# Tuning a minibinder against a DUF6378 protein

The target is a DUF6378 domain-containing protein from Bacillota: MKRAEFLESVGKILEDRERQYGPPDGVFEAIAQMISAYLTERLGIPVTVTKSDVAVIQIINKIARIGVNVEHIDSWADIVGYAACGVEAGNIGEPTERG

The starting design is a 65-residue minibinder: SERRRRTYERILRQAERLKRELERMIAEAEANGDPDAIIEHLTDIKAGVEAFIALLREQLEEEAQ

The site is mostly helical. On one side, the target's Val27, Ile31, Met34, Ala37 and Tyr38 form a largely hydrophobic strip that ends at Glu41. The binder lays its first helix along it, with help from Phe52 and Leu55 on its second. The other side is more polar and includes the target's Arg17, Tyr21, Lys62, Asp74, Asp78 and Tyr82, facing mainly the early turns of the binder's second helix.

All the structures and binding outcomes here are computer predictions, with nothing measured in a lab. Each mutant is built from the best design so far, called the reference, and compared with it.

1. What does Y8F + F52L do to binding strength? It is predicted to decrease. In the reference, the binder's Tyr8 rests against the target's Tyr38 and Glu41, while its Phe52 covers the target's Met34 and Tyr38. One swap removes a hydroxyl and the other trades a ring for a smaller, branched side chain. Together they may thin the packing around Tyr38, but the mutant has no reliable pose to show which matters more.

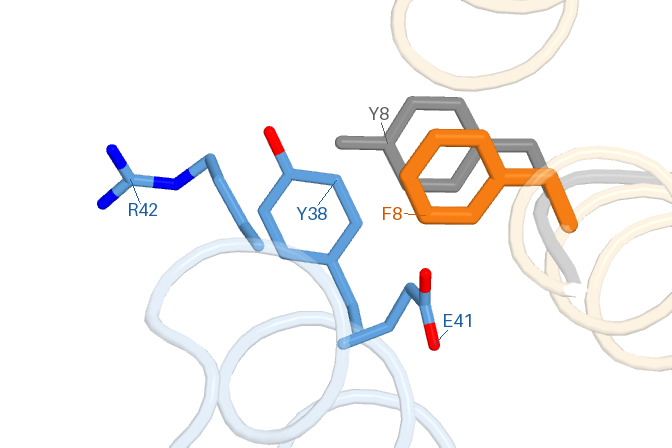
The Y8F swap beside the target's Tyr38, Glu41 and Arg42, with the old side chain in gray, the new one in orange and target residues in blue. The close-ups each come from a single predicted structure, whose polar contacts are dashed; the text counts only contacts that most of the models share.

2. Does D44L reduce the binder's affinity for the target? Yes, predicted affinity drops. The binder's Asp44 forms a salt bridge with the target's Lys62, although it also lies near the like-charged Asp78. Leucine would remove both the attraction and the repulsion, leaving a greasy group among charges. The mutant cannot be placed with confidence, and the likely lesson is that the bridge is worth its cost.

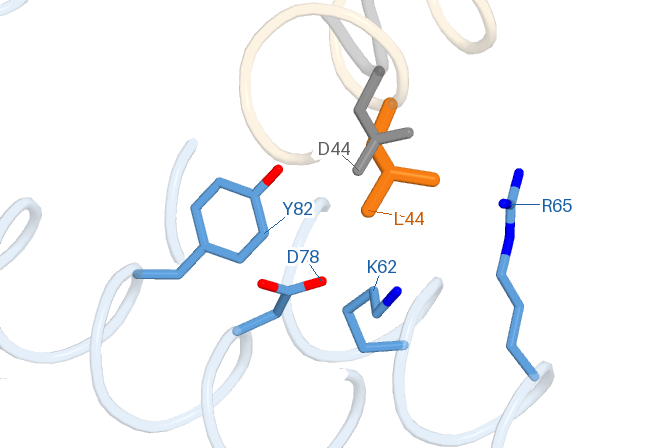
D44L with the target's Lys62, Arg65, Asp78 and Tyr82.

3. Does R4P + L18D raise predicted binding? It doesn't; it lowers it sharply, and no dependable pose emerges. The binder's Arg4 normally holds the target's Glu41 through a salt bridge and a hydrogen bond to its backbone. Proline can make neither, and it tends to disturb helices. Meanwhile, aspartate at binder position 18 puts a charge where leucine nestles against the target's Val27 and Ile31. Either swap could do the damage.

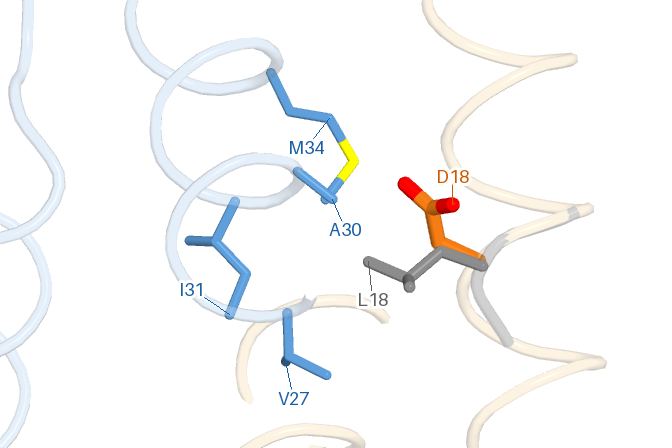
L18D with the target's Val27, Ala30, Ile31 and Met34.

4. How does L56W affect binding strength? The prediction falls steeply. The binder's Leu56 only grazes the target's Tyr38, so a larger side chain might seem a way to reach further. Yet the tryptophan mutant has no trustworthy pose. Its bulky double ring may crowd Tyr38 or disturb the binder's own helix packing.

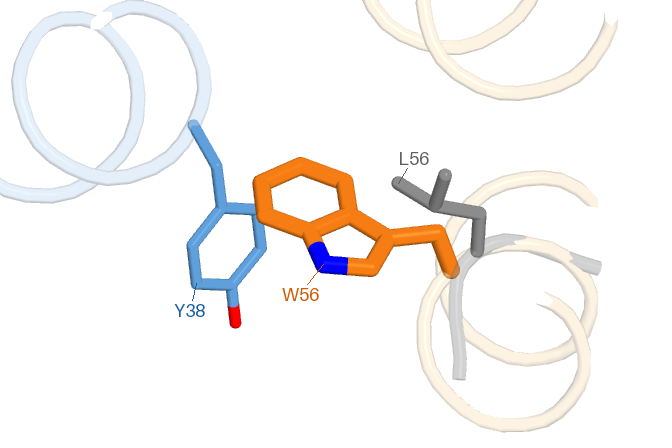
L56W laid onto the reference's pose, beside the target's Tyr38.

5. Does H41D + L42F weaken affinity? No, predicted affinity rises greatly. The binder's His41 lies against the target's Arg17 and Tyr82, hydrogen bonding to the latter. Asp41 keeps that bond and adds salt bridges to the target's Arg17 and Lys62, at the price of sitting near Asp78. Next door, the binder's Leu42 has no steady partner, whereas Phe42 packs against the target's Tyr21. Elsewhere, the binder's Glu28 reaches Tyr21, its Ala37 meets the target's Asp74, and its Asp44 is no longer close to Asp78. Charge pairing and aromatic packing could both contribute. This mutant becomes the reference.

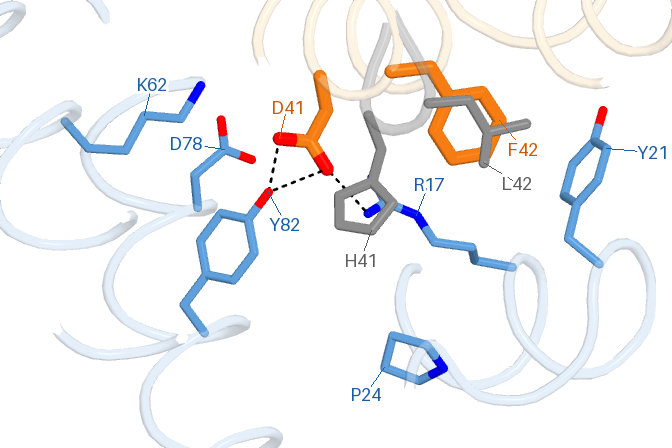
H41D + L42F with the target's Arg17, Tyr21, Pro24, Lys62, Asp78 and Tyr82.

6. Does L55K improve predicted binding? It doesn't; binding is modelled as much weaker. The binder's Leu55 sits snugly against the target's Tyr38, while lysine hardly makes contact. A flexible side chain with a charged tip probably prefers water, leaving the ring less well covered.

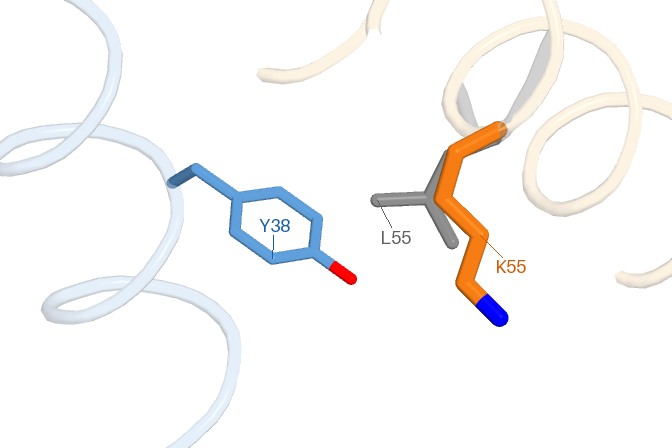
L55K beside the target's Tyr38.

7. What is the effect of A37V on binding strength? It is predicted to increase. The binder's Ala37 touches the target's Asp74. Valine keeps that contact and also reaches the target's Ile13, so its extra methyl groups appear to fill a small hydrophobic gap. The swap is carried into the new reference.

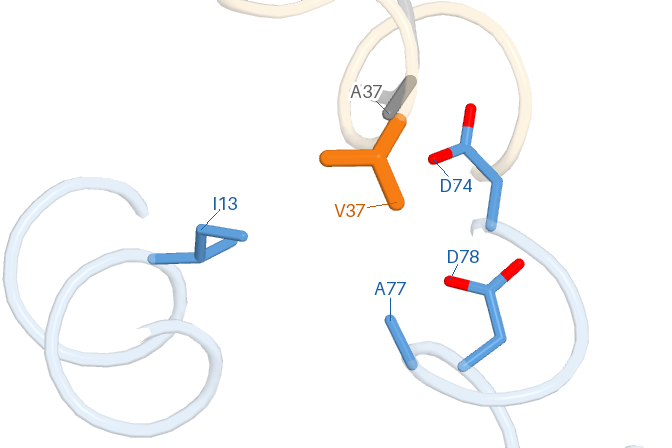
A37V with the target's Ile13, Asp74, Ala77 and Asp78.

8. Does D36E + F52H cost the binder affinity? Yes, a great deal in the prediction, and the pose becomes uncertain. The binder's Asp36 only brushes the target's Asp74, and glutamate extends the same negative charge further. Histidine at binder position 52 keeps a ring but is smaller and more polar than phenylalanine, a poorer match for the target's Met34 and Tyr38. That looks the likelier cause, though neither swap is tested alone.

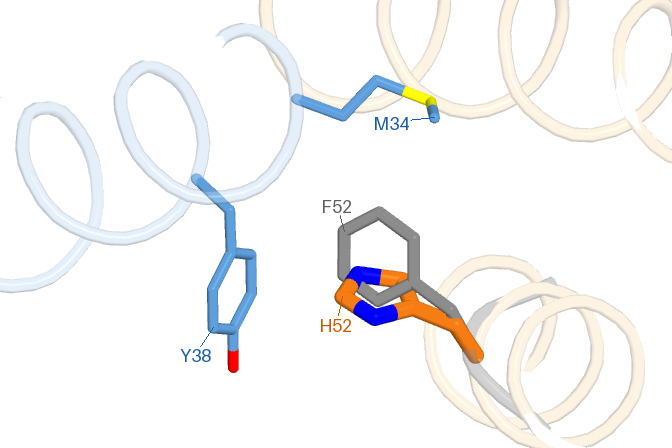
F52H laid onto the reference's pose, with the target's Met34 and Tyr38.

9. Does R4F + A15E strengthen predicted binding? It doesn't; it weakens it considerably. In the reference, the binder's Arg4 pairs with the target's Glu41 and hydrogen bonds to the backbone of Glu41 and Arg42. Phenylalanine can do none of this. The binder's Ala15 sits at the edge of the target's Met34, where glutamate would add bulk and charge beside a hydrophobic surface. With no reliable pose, both explanations remain open.

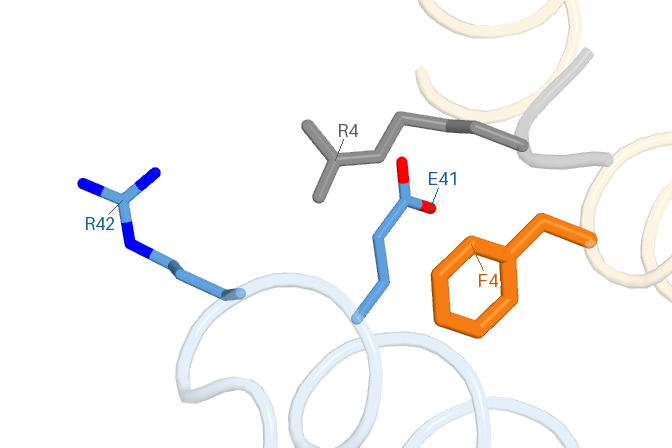
R4F with the target's Glu41 and Arg42.

10. What happens to binding strength with R5I + N32D? The computed strength declines. Binder position 5 makes no lasting target contact as either arginine or isoleucine. The binder's Asn32 lightly touches the target's Gln20 and Tyr21, and aspartate loses even that. Such small contact changes do not clearly explain the result.

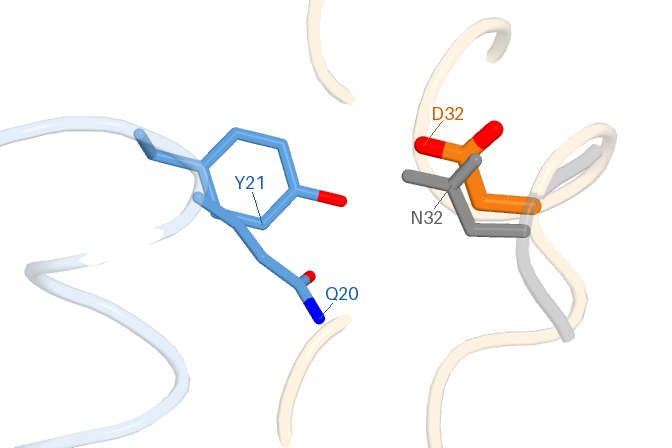
N32D with the target's Gln20 and Tyr21.

11. Does Q14M + D36S lower affinity? No, predicted affinity seems steady. Methionine at binder position 14 lies against the target's Met34, just as glutamine does. The binder's Ser36 hydrogen bonds to the target's Asp74, which Asp36 only skims, and the backbone of the binder's Val37 gains a bond to Asp74 too. These bonds may add little, or the swaps may offset each other. The reference stays as it is.

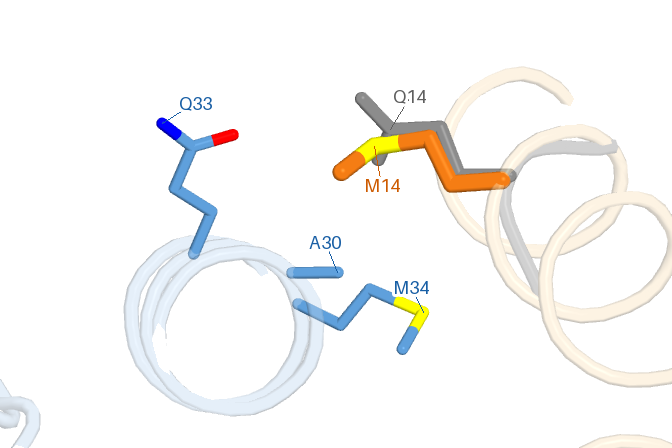
Q14M with the target's Ala30, Gln33 and Met34.

12. Does D34E raise predicted binding? It doesn't; it lowers it. The binder's Asp34, in the loop between its helices, both touches and hydrogen bonds to the target's Tyr21. Glutamate still touches the ring, but loses the bond and brings its charge near the target's Asp16. The backbone of the binder's Ala29 loses its bond to Tyr21 as well. One extra methylene seems enough to upset this local geometry.

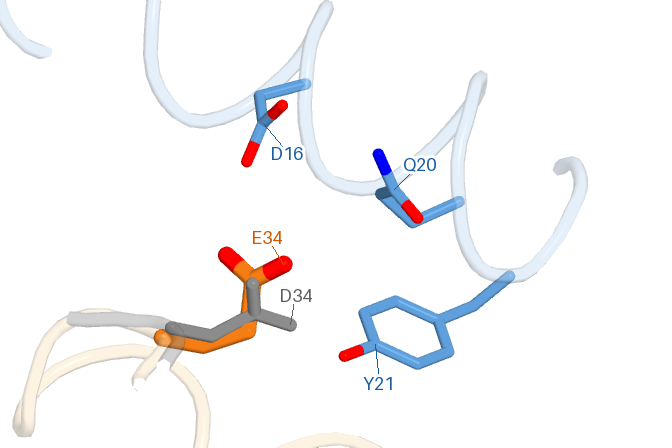
D34E with the target's Asp16, Gln20 and Tyr21.

13. What is the impact of Y8F + D41N on binding strength? A large decrease is predicted. The binder's Phe8 meets the target's Tyr38 and Glu41 as Tyr8 does. Its Asn41 keeps the hydrogen bond to the target's Tyr82, but gives up the salt bridges to Arg17 and Lys62, along with packing against Asp78 and Tyr82. Escaping Asp78's like charge apparently does not compensate. The contacts point to position 41, although Y8F, also present in the first mutant, may share responsibility.

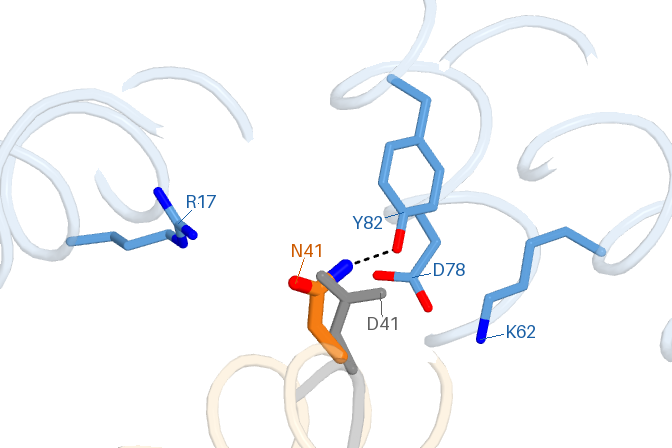
D41N with the target's Arg17, Lys62, Asp78 and Tyr82.

14. Does Q14H reduce affinity? Yes, the modelled affinity decreases. Histidine at binder position 14 rests on the target's Met34, as both glutamine and methionine do, so the contacts offer no explanation. A rigid ring may simply fit less comfortably than those flexible chains.

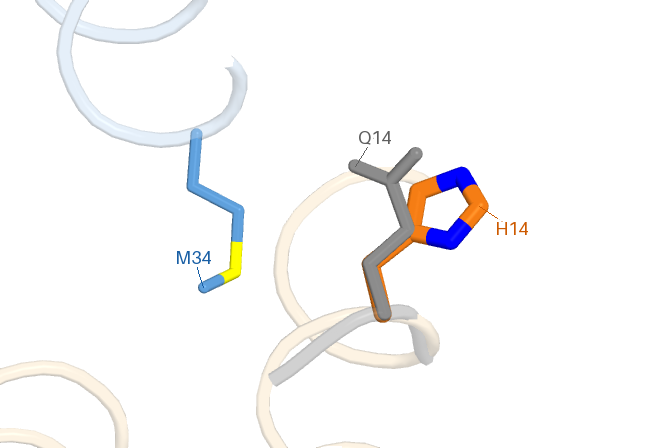
Q14H beside the target's Met34.

15. Does E28Q + I45T raise predicted binding? It does. The binder's Gln28 keeps the contact that Glu28 makes with the target's Tyr21, now without a charge. The binder's Ile45 only skims the target's Arg17, Val27, Ile31 and Tyr82, whereas the smaller Thr45 hydrogen bonds to the target's Gln58. The binder's Asn32 also gains a bond to the target's Gln20. Better polar pairing is a plausible reason, though the credit cannot be divided. Both swaps join the reference.

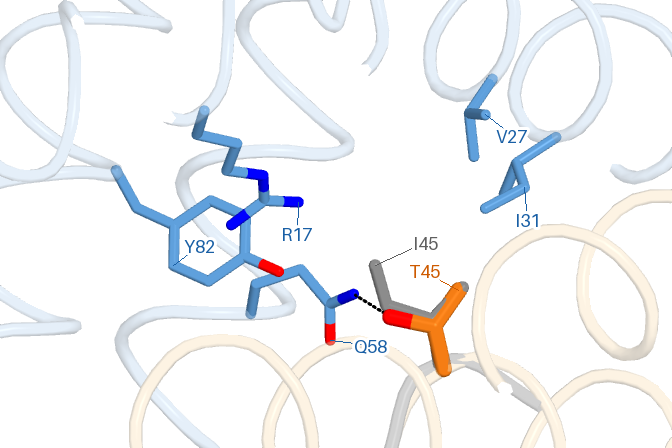
I45T with the target's Arg17, Val27, Ile31, Gln58 and Tyr82.

16. How does R3Y change binding strength? It is expected to decrease. The binder's Arg3 forms a salt bridge with the target's Glu41, which tyrosine scarcely reaches. The lost charge pair probably matters, even with the binder's Arg4 next door.

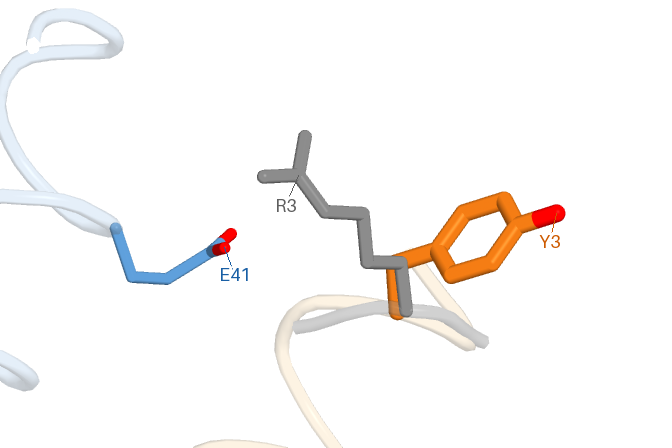
R3Y beside the target's Glu41.

17. Does S1K + V37N reduce affinity? Yes, predicted affinity drops sharply. The binder's Ser1 has only a glancing contact with the target's Glu41, and lysine makes no steady one. The binder's Asn37 still meets the target's Asp74 but loses Ile13, and the binder's Ile38 slips off Ile13 too. A new backbone hydrogen bond between the binder's Arg4 and the target's Glu41 does not rescue the mutant. Losing the cover on Ile13 is the likelier cause, in keeping with the gain from A37V alone.

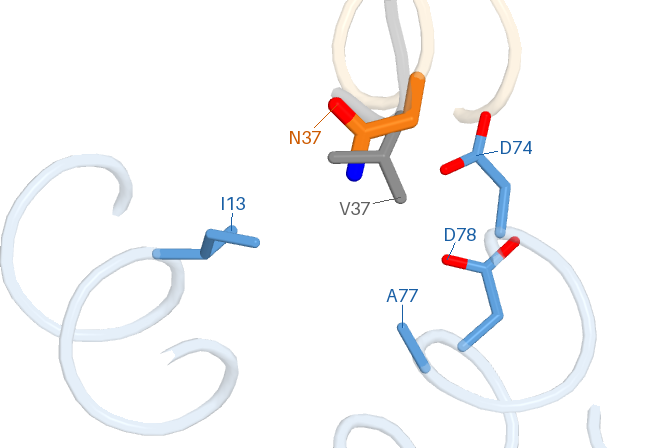
V37N with the target's Ile13, Asp74, Ala77 and Asp78.

The best design overall is mutant 15, which carries E28Q + A37V + H41D + L42F + I45T. It has a confidently modelled interface and far stronger predicted binding than the start.

Its sequence is: SERRRRTYERILRQAERLKRELERMIAQAEANGDPDVIIEDFTDTKAGVEAFIALLREQLEEEAQ

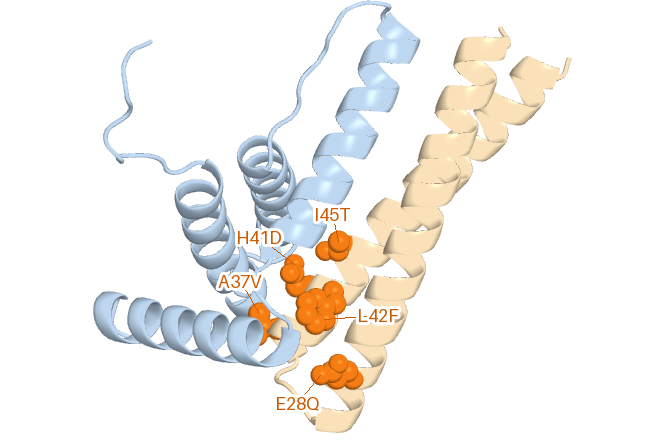
The final complex, with the target in pale blue, the binder in pale orange and the side chains that differ from the start as orange spheres.

So what does this target want from a binder? On the polar side, the predictions favor short acidic side chains: Asp41 to engage the target's Arg17, Lys62 and Tyr82, and Asp44 to pair with Lys62. Nearby, they favor a small hydrophobic residue at binder position 37 to reach the target's Ile13. The target's Tyr21 is best served by the binder's Asp34, with Phe42 and Gln28 alongside, while the binder's Thr45 offers a hydroxyl to the target's Gln58. Those last three each arrive in a double swap, so their individual value is less certain.

Along the hydrophobic strip, the predictions favor keeping the binder's Tyr8, Leu18, Phe52 and Leu55, with the clearest evidence for Leu55. The binder's Ile11 also packs there but is untested. At the end of the strip, the target's Glu41 is well matched by arginines at binder positions 3 and 4.

The changes to avoid, by the same predictions, are removing charge at binder positions 3, 4, 41 or 44, putting polar or charged groups against the strip or the target's Ile13, lengthening the binder's Asp34, and introducing histidine at position 14 or tryptophan at position 56.